# Designing an antibody Fv against holo-[acyl-carrier-protein] synthase

The target is holo-[acyl-carrier-protein] synthase from *Canibacter*.

Target sequence: MIYGIGCDVVDIDRFAAKLAAHPGLLPRLFTPAEQQLPARSLAARFAAKEAVIKALGGSTIKNQNDSYDLSWHDLEVLPTQGQRPQFTATAGLRRALQLSAVAKLHLSLSHDGNIAQAYVVAERSEEGQ

Starting heavy and light chains, each numbered sequentially: VH: EVQLQQSGADLVKPGASVKLSCTASGFSIAEYDIHWVKQRPEQGLEWIGRIFQVEDSAKYDPKFQGKATITTDTSSNTAYLQLSSLTSEDTAVYYCASDGLHHHRYIAYWGQGTSVTVSS VL: DIQMTQSPASLSASVGETVTITCRASGNIFRSLAWYQQKQGKSPQLLVYSASNLADGVPSRFSGSGSGTQYSLKINSLQPEDFGSYYCQHASYDSSTFGGGTKLEIK

This is the structural model for those sequences.
Amino acid sequence: MIYGIGCDVVDIDRFAAKLAAHPGLLPRLFTPAEQQLPARSLAARFAAKEAVIKALGGSTIKNQNDSYDLSWHDLEVLPTQGQRPQFTATAGLRRALQLSAVAKLHLSLSHDGNIAQAYVVAERSEEGQ
Amino acid sequence: EVQLQQSGADLVKPGASVKLSCTASGFSIAEYDIHWVKQRPEQGLEWIGRIFQVEDSAKYDPKFQGKATITTDTSSNTAYLQLSSLTSEDTAVYYCASDGLHHHRYIAYWGQGTSVTVSS
Amino acid sequence: DIQMTQSPASLSASVGETVTITCRASGNIFRSLAWYQQKQGKSPQLLVYSASNLADGVPSRFSGSGSGTQYSLKINSLQPEDFGSYYCQHASYDSSTFGGGTKLEIK
Repeated sequence: MIYGIGCDVVDIDRFAAKLAAHPGLLPRLFTPAEQQLPARSLAARFAAKEAVIKALGGSTIKNQNDSYDLSWHDLEVLPTQGQRPQFTATAGLRRALQLSAVAKLHLSLSHDGNIAQAYVVAERSEEGQ
Repeated sequence: EVQLQQSGADLVKPGASVKLSCTASGFSIAEYDIHWVKQRPEQGLEWIGRIFQVEDSAKYDPKFQGKATITTDTSSNTAYLQLSSLTSEDTAVYYCASDGLHHHRYIAYWGQGTSVTVSS
Repeated sequence: DIQMTQSPASLSASVGETVTITCRASGNIFRSLAWYQQKQGKSPQLLVYSASNLADGVPSRFSGSGSGTQYSLKINSLQPEDFGSYYCQHASYDSSTFGGGTKLEIK
């Protein structure tokens, strides 16, 4: 069952220009591991971070009692063995998913011309309806 | 050195609008959250909202939806707070503030505050 | 929405005393909590972030602690410059909430 869907589109050159003009953005938005990636890949990761926030309904994840804020670093996206980038199972992301009853995140990245695009599907846990 | 310099005090009439400014030096507002906080005389702090330039829209406390509009101008390194349909309840000091270099979301640097007085 | 209950609302103490201010969240905020000091007529200043980390330049007589729903600010050996108002804050991207404040007055 789908909990939520999010997508986001990033202009690669415009994003790269922002990173160059404002050097503090790189460490703010990206983990040290992500920072080693080229600007094109960073644009796609930013799109992924925005897309998962939309799929989860916001960056502040709440249930009836508790509230957790996802940070930009909680939403780390790194290549996996098998070559498709995935969200890292960070402690913060795992906590957010547990609060929202999301079982899995699915991520797809794409490029066309100067555009990076990300799609995220959040899959709901079927247990305990 | 990091500083947030706010615009001067305003005396305004009920029903009017006011636009407050907050100019940063020592850092770029595009790299940080910029917050606005209200404090009525002899009262506590109320969070109005925040903006992070990379995100296309500001976030607001529900109490300030429709009352407050937060914008930025990166070329002048300035954030703005516009308050509409002013009433006596809007009489307060308004602070702009930014988060810290290494502790995101936590307000670390505060402007000096701008006093807004709404009276007929 | 998370509600923040700060206590006491006011507190009188003498120089040299140790005081504790508490902040209770209506649900777990995972140590997403800050403490601020505001002296009369001045802007607030950050004291503590992430529940227990001292901000730069804050004297070591200040300490924050807590987890889950219960948080405290402790001030050891009060100094004359410590009198003023103190606020806790649940720091949230989408909606942030300050506690009601504690006015710390010289006895």

The structures and binding effects described here, however plausible, are computed rather than measured.

## 1. Aspartate in place of heavy Ser28

As a result of putting aspartate in place of heavy Ser28, in CDR-H1, predicted affinity increases. Serine hydrogen-bonds to target His22, and aspartate keeps that bond while also packing against the histidine. A carboxylate is a strong hydrogen-bond acceptor, and a closer partnership with the imidazole may explain the gain. Elsewhere, a close approach of two negative charges, heavy Glu55 and target Glu50, disappears. This variant becomes the running best, and heavy Asp28 is carried forward.

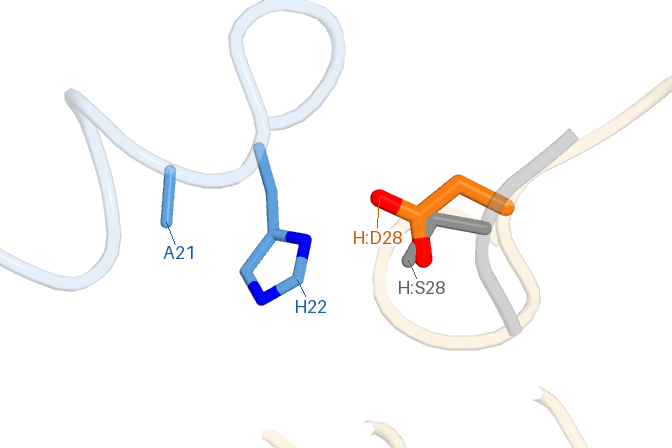
Aspartate (orange) in place of heavy Ser28 (gray), with target Ala21 and His22 in blue. These views use one predicted model apiece and draw its polar contacts as dashes; the description keeps to bonds found in a majority of the models.

## 2. Leucine in place of heavy Phe52

This variant has leucine in place of heavy Phe52, in CDR-H2; predicted affinity falls sharply relative to the running best. The phenyl ring lies against target Leu25, Arg28, Leu29 and Trp72, whereas leucine only grazes the last three. Hydrophobicity alone seems insufficient, perhaps because it takes a broad, flat ring to span this patch. Phenylalanine stays.

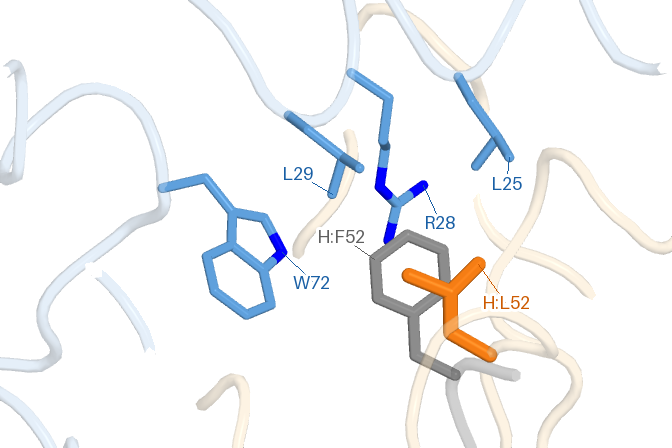
Leucine in place of heavy Phe52, with target Leu25, Arg28, Leu29 and Trp72.

## 3. Tryptophan in place of heavy His104

Should tryptophan be put in place of heavy His104, in CDR-H3, recognition of the target is predicted to continue essentially unaltered. Histidine rests against target Arg28, and the larger indole reaches target Pro27 and His73 as well. The site has room for a bigger ring, but touching more residues does not by itself improve a design. The swap is not carried forward.

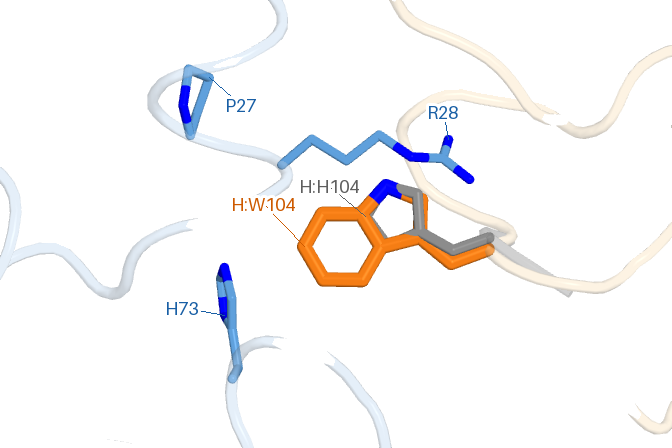
Tryptophan in place of heavy His104, with target Pro27, Arg28 and His73.

## 4. Tryptophan in place of light Phe30

For tryptophan in place of light Phe30, in CDR-L1, the computed binding verdict is unfavorable. Phenylalanine fits against target Asp66, Ser67, Tyr68, Arg95 and Leu99. Tryptophan gains a hydrogen bond to the target Ser67 backbone but keeps its packing only with Tyr68 and Arg95. The new bond apparently cannot repay the poorer fit, so phenylalanine remains.

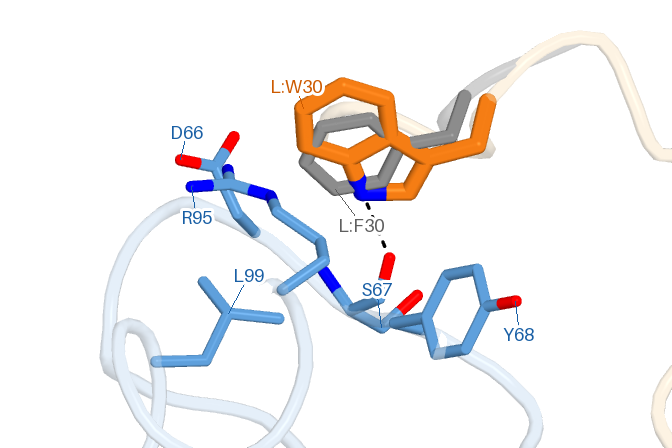
Tryptophan in place of light Phe30, with target Asp66, Ser67, Tyr68, Arg95 and Leu99.

## 5. Arginine in place of heavy Ala30

With arginine in place of heavy Ala30, in CDR-H1, predicted affinity drops steeply. The alanine methyl group sits against target His22. The variant cannot be placed reliably on the target, so its contacts are unknown. One possibility is that a long, charged side chain does not fit where a methyl group does. Alanine is kept.

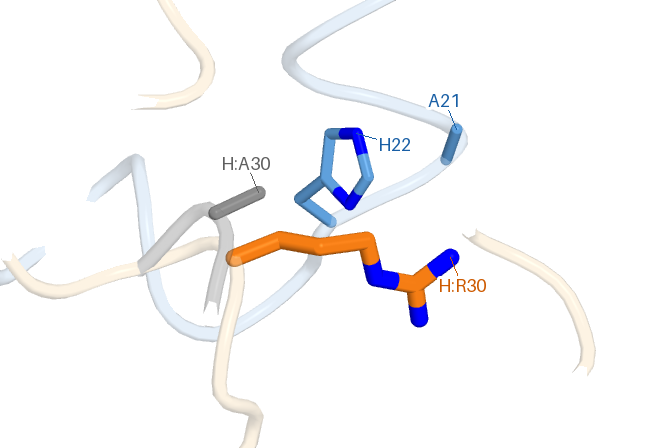
Arginine in place of heavy Ala30, with target Ala21 and His22.

## 6. Tyrosine in place of light Phe30

This variant carries tyrosine in place of light Phe30; modelled affinity is far below that of the running best. Tyrosine adds just a hydroxyl group, yet it packs only against target Ser67, giving up Asp66, Tyr68, Arg95 and Leu99. Nearby, light Ser92 loses its hydrogen bond to target Asp69. The hydroxyl may be hard to accommodate or bury, displacing the ring. Since tryptophan also fares worse, the site seems to prefer the size and nonpolar edge of phenylalanine, which stays.

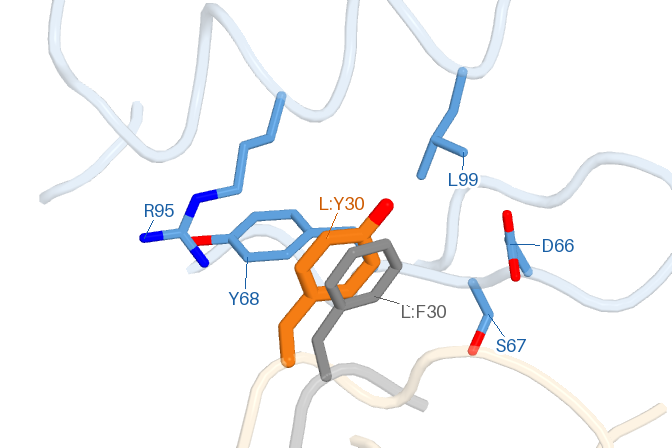
Tyrosine in place of light Phe30, with target Asp66, Ser67, Tyr68, Arg95 and Leu99.

## 7. Asparagine in place of heavy Arg105

Should asparagine be put in place of heavy Arg105, in CDR-H3, recognition is expected to deteriorate. In the running best, arginine only brushes target Asp69. Asparagine hydrogen-bonds to that residue, but light Ser92 loses its own bond to it, and heavy His104 no longer rests on target Arg28. The swap thus trades one hydrogen bond for another and removes a positive charge that may attract the aspartate even without close contact. Arginine is retained.

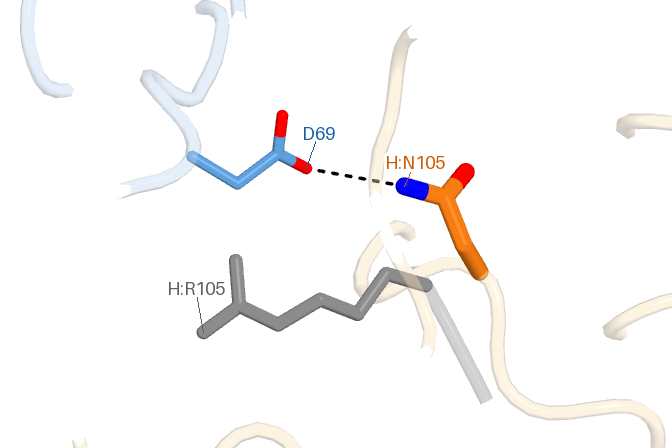
Asparagine in place of heavy Arg105, with target Asp69.

## 8. Serine in place of heavy Val54

For serine in place of heavy Val54, in CDR-H2, the predicted effect on binding is unfavorable. Valine nestles against target Lys18, Leu25 and Phe46, while serine makes only glancing contact with these and with target Glu50. A small, polar side chain probably covers this largely hydrophobic surface less well than the branched hydrocarbon of valine. The running best is unchanged.

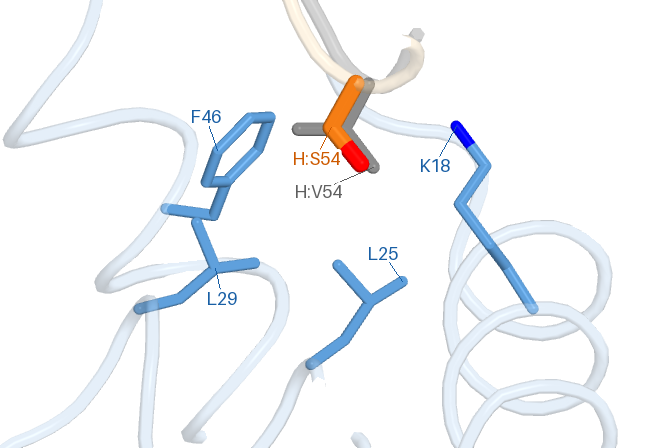
Serine in place of heavy Val54, with target Lys18, Leu25, Leu29 and Phe46.

## 9. Histidine in place of heavy Phe52

As a result of putting histidine in place of heavy Phe52, computed affinity decreases greatly. No dependable bound arrangement emerges to compare with the packing of phenylalanine against target Leu25, Arg28, Leu29 and Trp72. Histidine is aromatic, but smaller and more polar. Taken with the leucine variant, this suggests that the position needs both a broad ring and a nonpolar surface. Phenylalanine again stays.

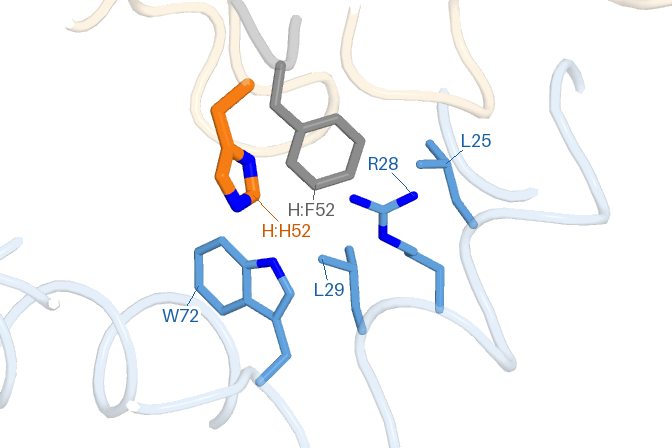
Histidine in place of heavy Phe52, laid onto the earlier design's pose, with target Leu25, Arg28, Leu29 and Trp72.

## 10. Phenylalanine in place of heavy Asp33

This variant puts phenylalanine in place of heavy Asp33, in CDR-H1; predicted affinity is much lower than in the running best. Aspartate forms a salt bridge with target Arg28. The uncharged ring cannot, and it scarcely reaches target Arg28 and Trp72. Heavy Phe52 also loses its packing against that arginine, so the salt bridge may both supply attraction and hold the arginine in position for its other partners. Aspartate is kept.

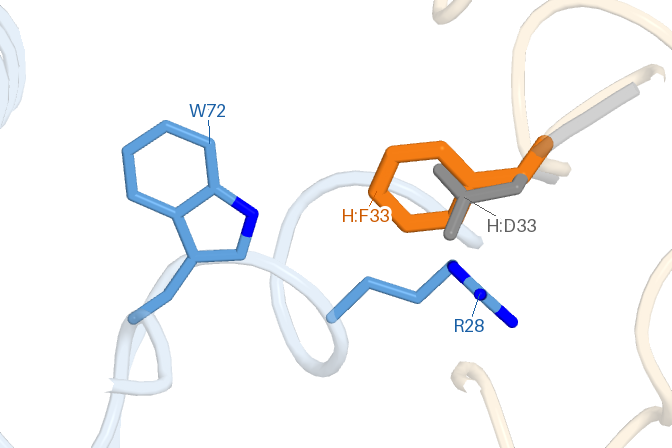
Phenylalanine in place of heavy Asp33, with target Arg28 and Trp72.

## 11. Tyrosine in place of heavy Asp28

Should tyrosine be put in place of heavy Asp28, recognition is predicted to deteriorate severely. The hydrogen bond and packing with target His22 give way to a marginal touch. Serine and aspartate both make that bond from short side chains, whereas tyrosine probably holds its hydroxyl too far from the backbone to do so. Aspartate remains in the running best.

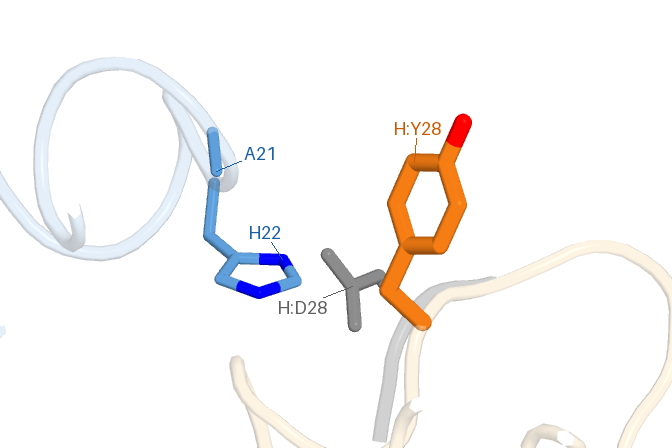
Tyrosine in place of heavy Asp28, with target Ala21 and His22.

## 12. Histidine in place of light Asn28

For histidine in place of light Asn28, in CDR-L1, the modelled binding verdict is unfavorable. Asparagine packs against target Asp66, and its backbone hydrogen-bonds to that residue and to the backbone of target Ser67. Histidine keeps the packing and the Ser67 bond, but exchanges the Asp66 bond for one to the backbone of target Asn65.

Farther off, target Asp69 loses its hydrogen bond with light Ser92 and its packing with light Tyr93, and heavy His104 loses its packing with target Arg28. These indirect losses may matter more than the local exchange. The swap is dropped.

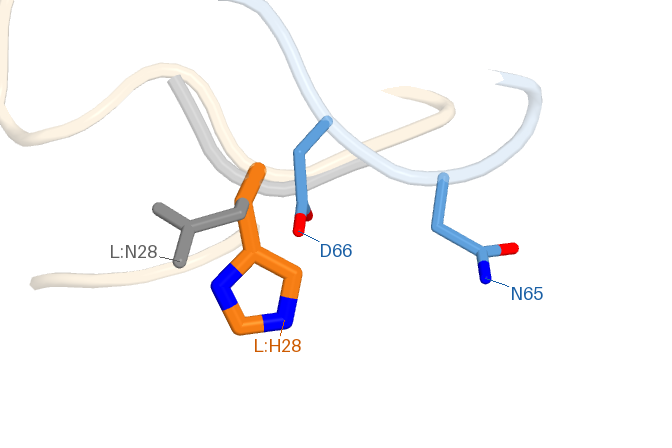
Histidine in place of light Asn28, with target Asn65 and Asp66.

## 13. Isoleucine in place of heavy Tyr32

With isoleucine in place of heavy Tyr32, in CDR-H1, predicted affinity decreases. Both side chains merely skim target Arg28, so direct contact does not explain the result. Elsewhere, heavy Val54 and His104 lose their packing against target Leu25 and Arg28, respectively, and light Ser92 loses its bond to target Asp69. Tyrosine may help support the surrounding loops, and it is retained.

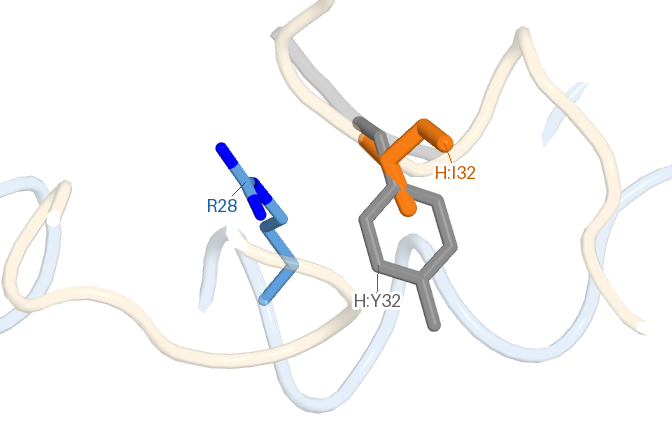
Isoleucine in place of heavy Tyr32, with target Arg28.

## 14. Arginine in place of light Tyr93

This variant has arginine in place of light Tyr93, in CDR-L3; predicted affinity increases relative to the running best. Both residues hydrogen-bond through their backbone to target Asp69. Arginine, however, gives up tyrosine's packing against target Asp69 and Leu70 and brings its positive charge close to that of target Arg28. Heavy Glu55 also approaches target Glu50 again.

These contacts do not explain the gain. Longer-range attraction to acidic groups such as target Asp69 is possible, but remains conjecture. The variant becomes the running best.

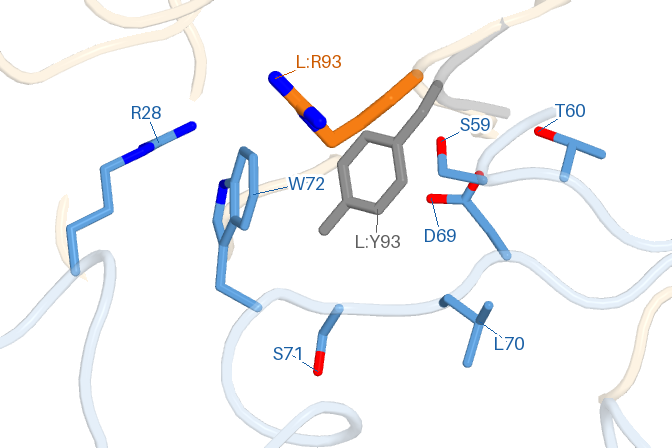
Arginine in place of light Tyr93, with target Arg28, Ser59, Thr60, Asp69, Leu70, Ser71 and Trp72.

## What the predictions favor

The best design overall combines aspartate in place of heavy Ser28 with arginine in place of light Tyr93. It is predicted to bind far better than the starting design, and its interface is modelled with confidence.

Final sequences: VH: EVQLQQSGADLVKPGASVKLSCTASGFDIAEYDIHWVKQRPEQGLEWIGRIFQVEDSAKYDPKFQGKATITTDTSSNTAYLQLSSLTSEDTAVYYCASDGLHHHRYIAYWGQGTSVTVSS VL: DIQMTQSPASLSASVGETVTITCRASGNIFRSLAWYQQKQGKSPQLLVYSASNLADGVPSRFSGSGSGTQYSLKINSLQPEDFGSYYCQHASRDSSTFGGGTKLEIK

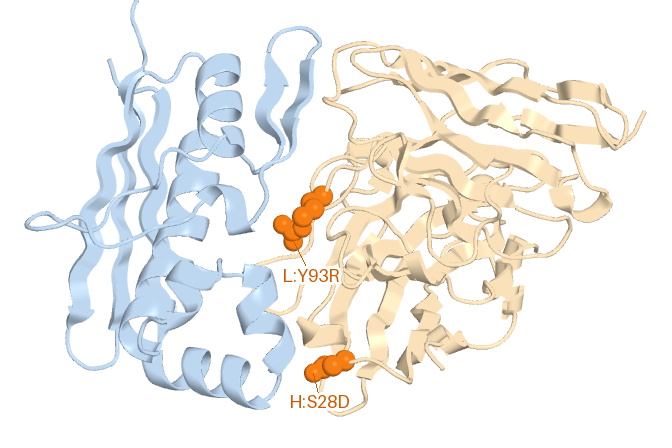
The final complex, with the target pale blue, the binder pale orange, and the side chains of heavy Asp28 and light Arg93 as orange spheres.

On the heavy chain, the predictions favor a short hydrogen-bonding residue at position 28, with aspartate the best of those tried, and a small alanine at 30, both facing target His22. They favor negative charge around target Arg28, which forms salt bridges with heavy Asp33 and Asp99, although only Asp33 is tested here. The hydrophobic surface of target Leu25, Leu29, Phe46 and Trp72 suits a nonpolar ring at heavy 52 and a branched nonpolar side chain at heavy 54.

On the light chain, they favor phenylalanine at 30 against target Tyr68, Arg95 and Leu99, asparagine at 28 alongside target Asp66 and Ser67, and, for unclear reasons, arginine at 93. Light Ser92 and Asp94 add hydrogen bonds around target Ser59, Thr60 and Asp69, but neither is varied.

The predictions argue against bulky side chains at heavy 28 and 30, smaller or more polar ones at heavy 52 and 54, larger aromatics at light 30, and loss of the charge at heavy 33. They also favor keeping heavy Tyr32 and Arg105, a reminder that a residue with little direct contact is not necessarily free to change.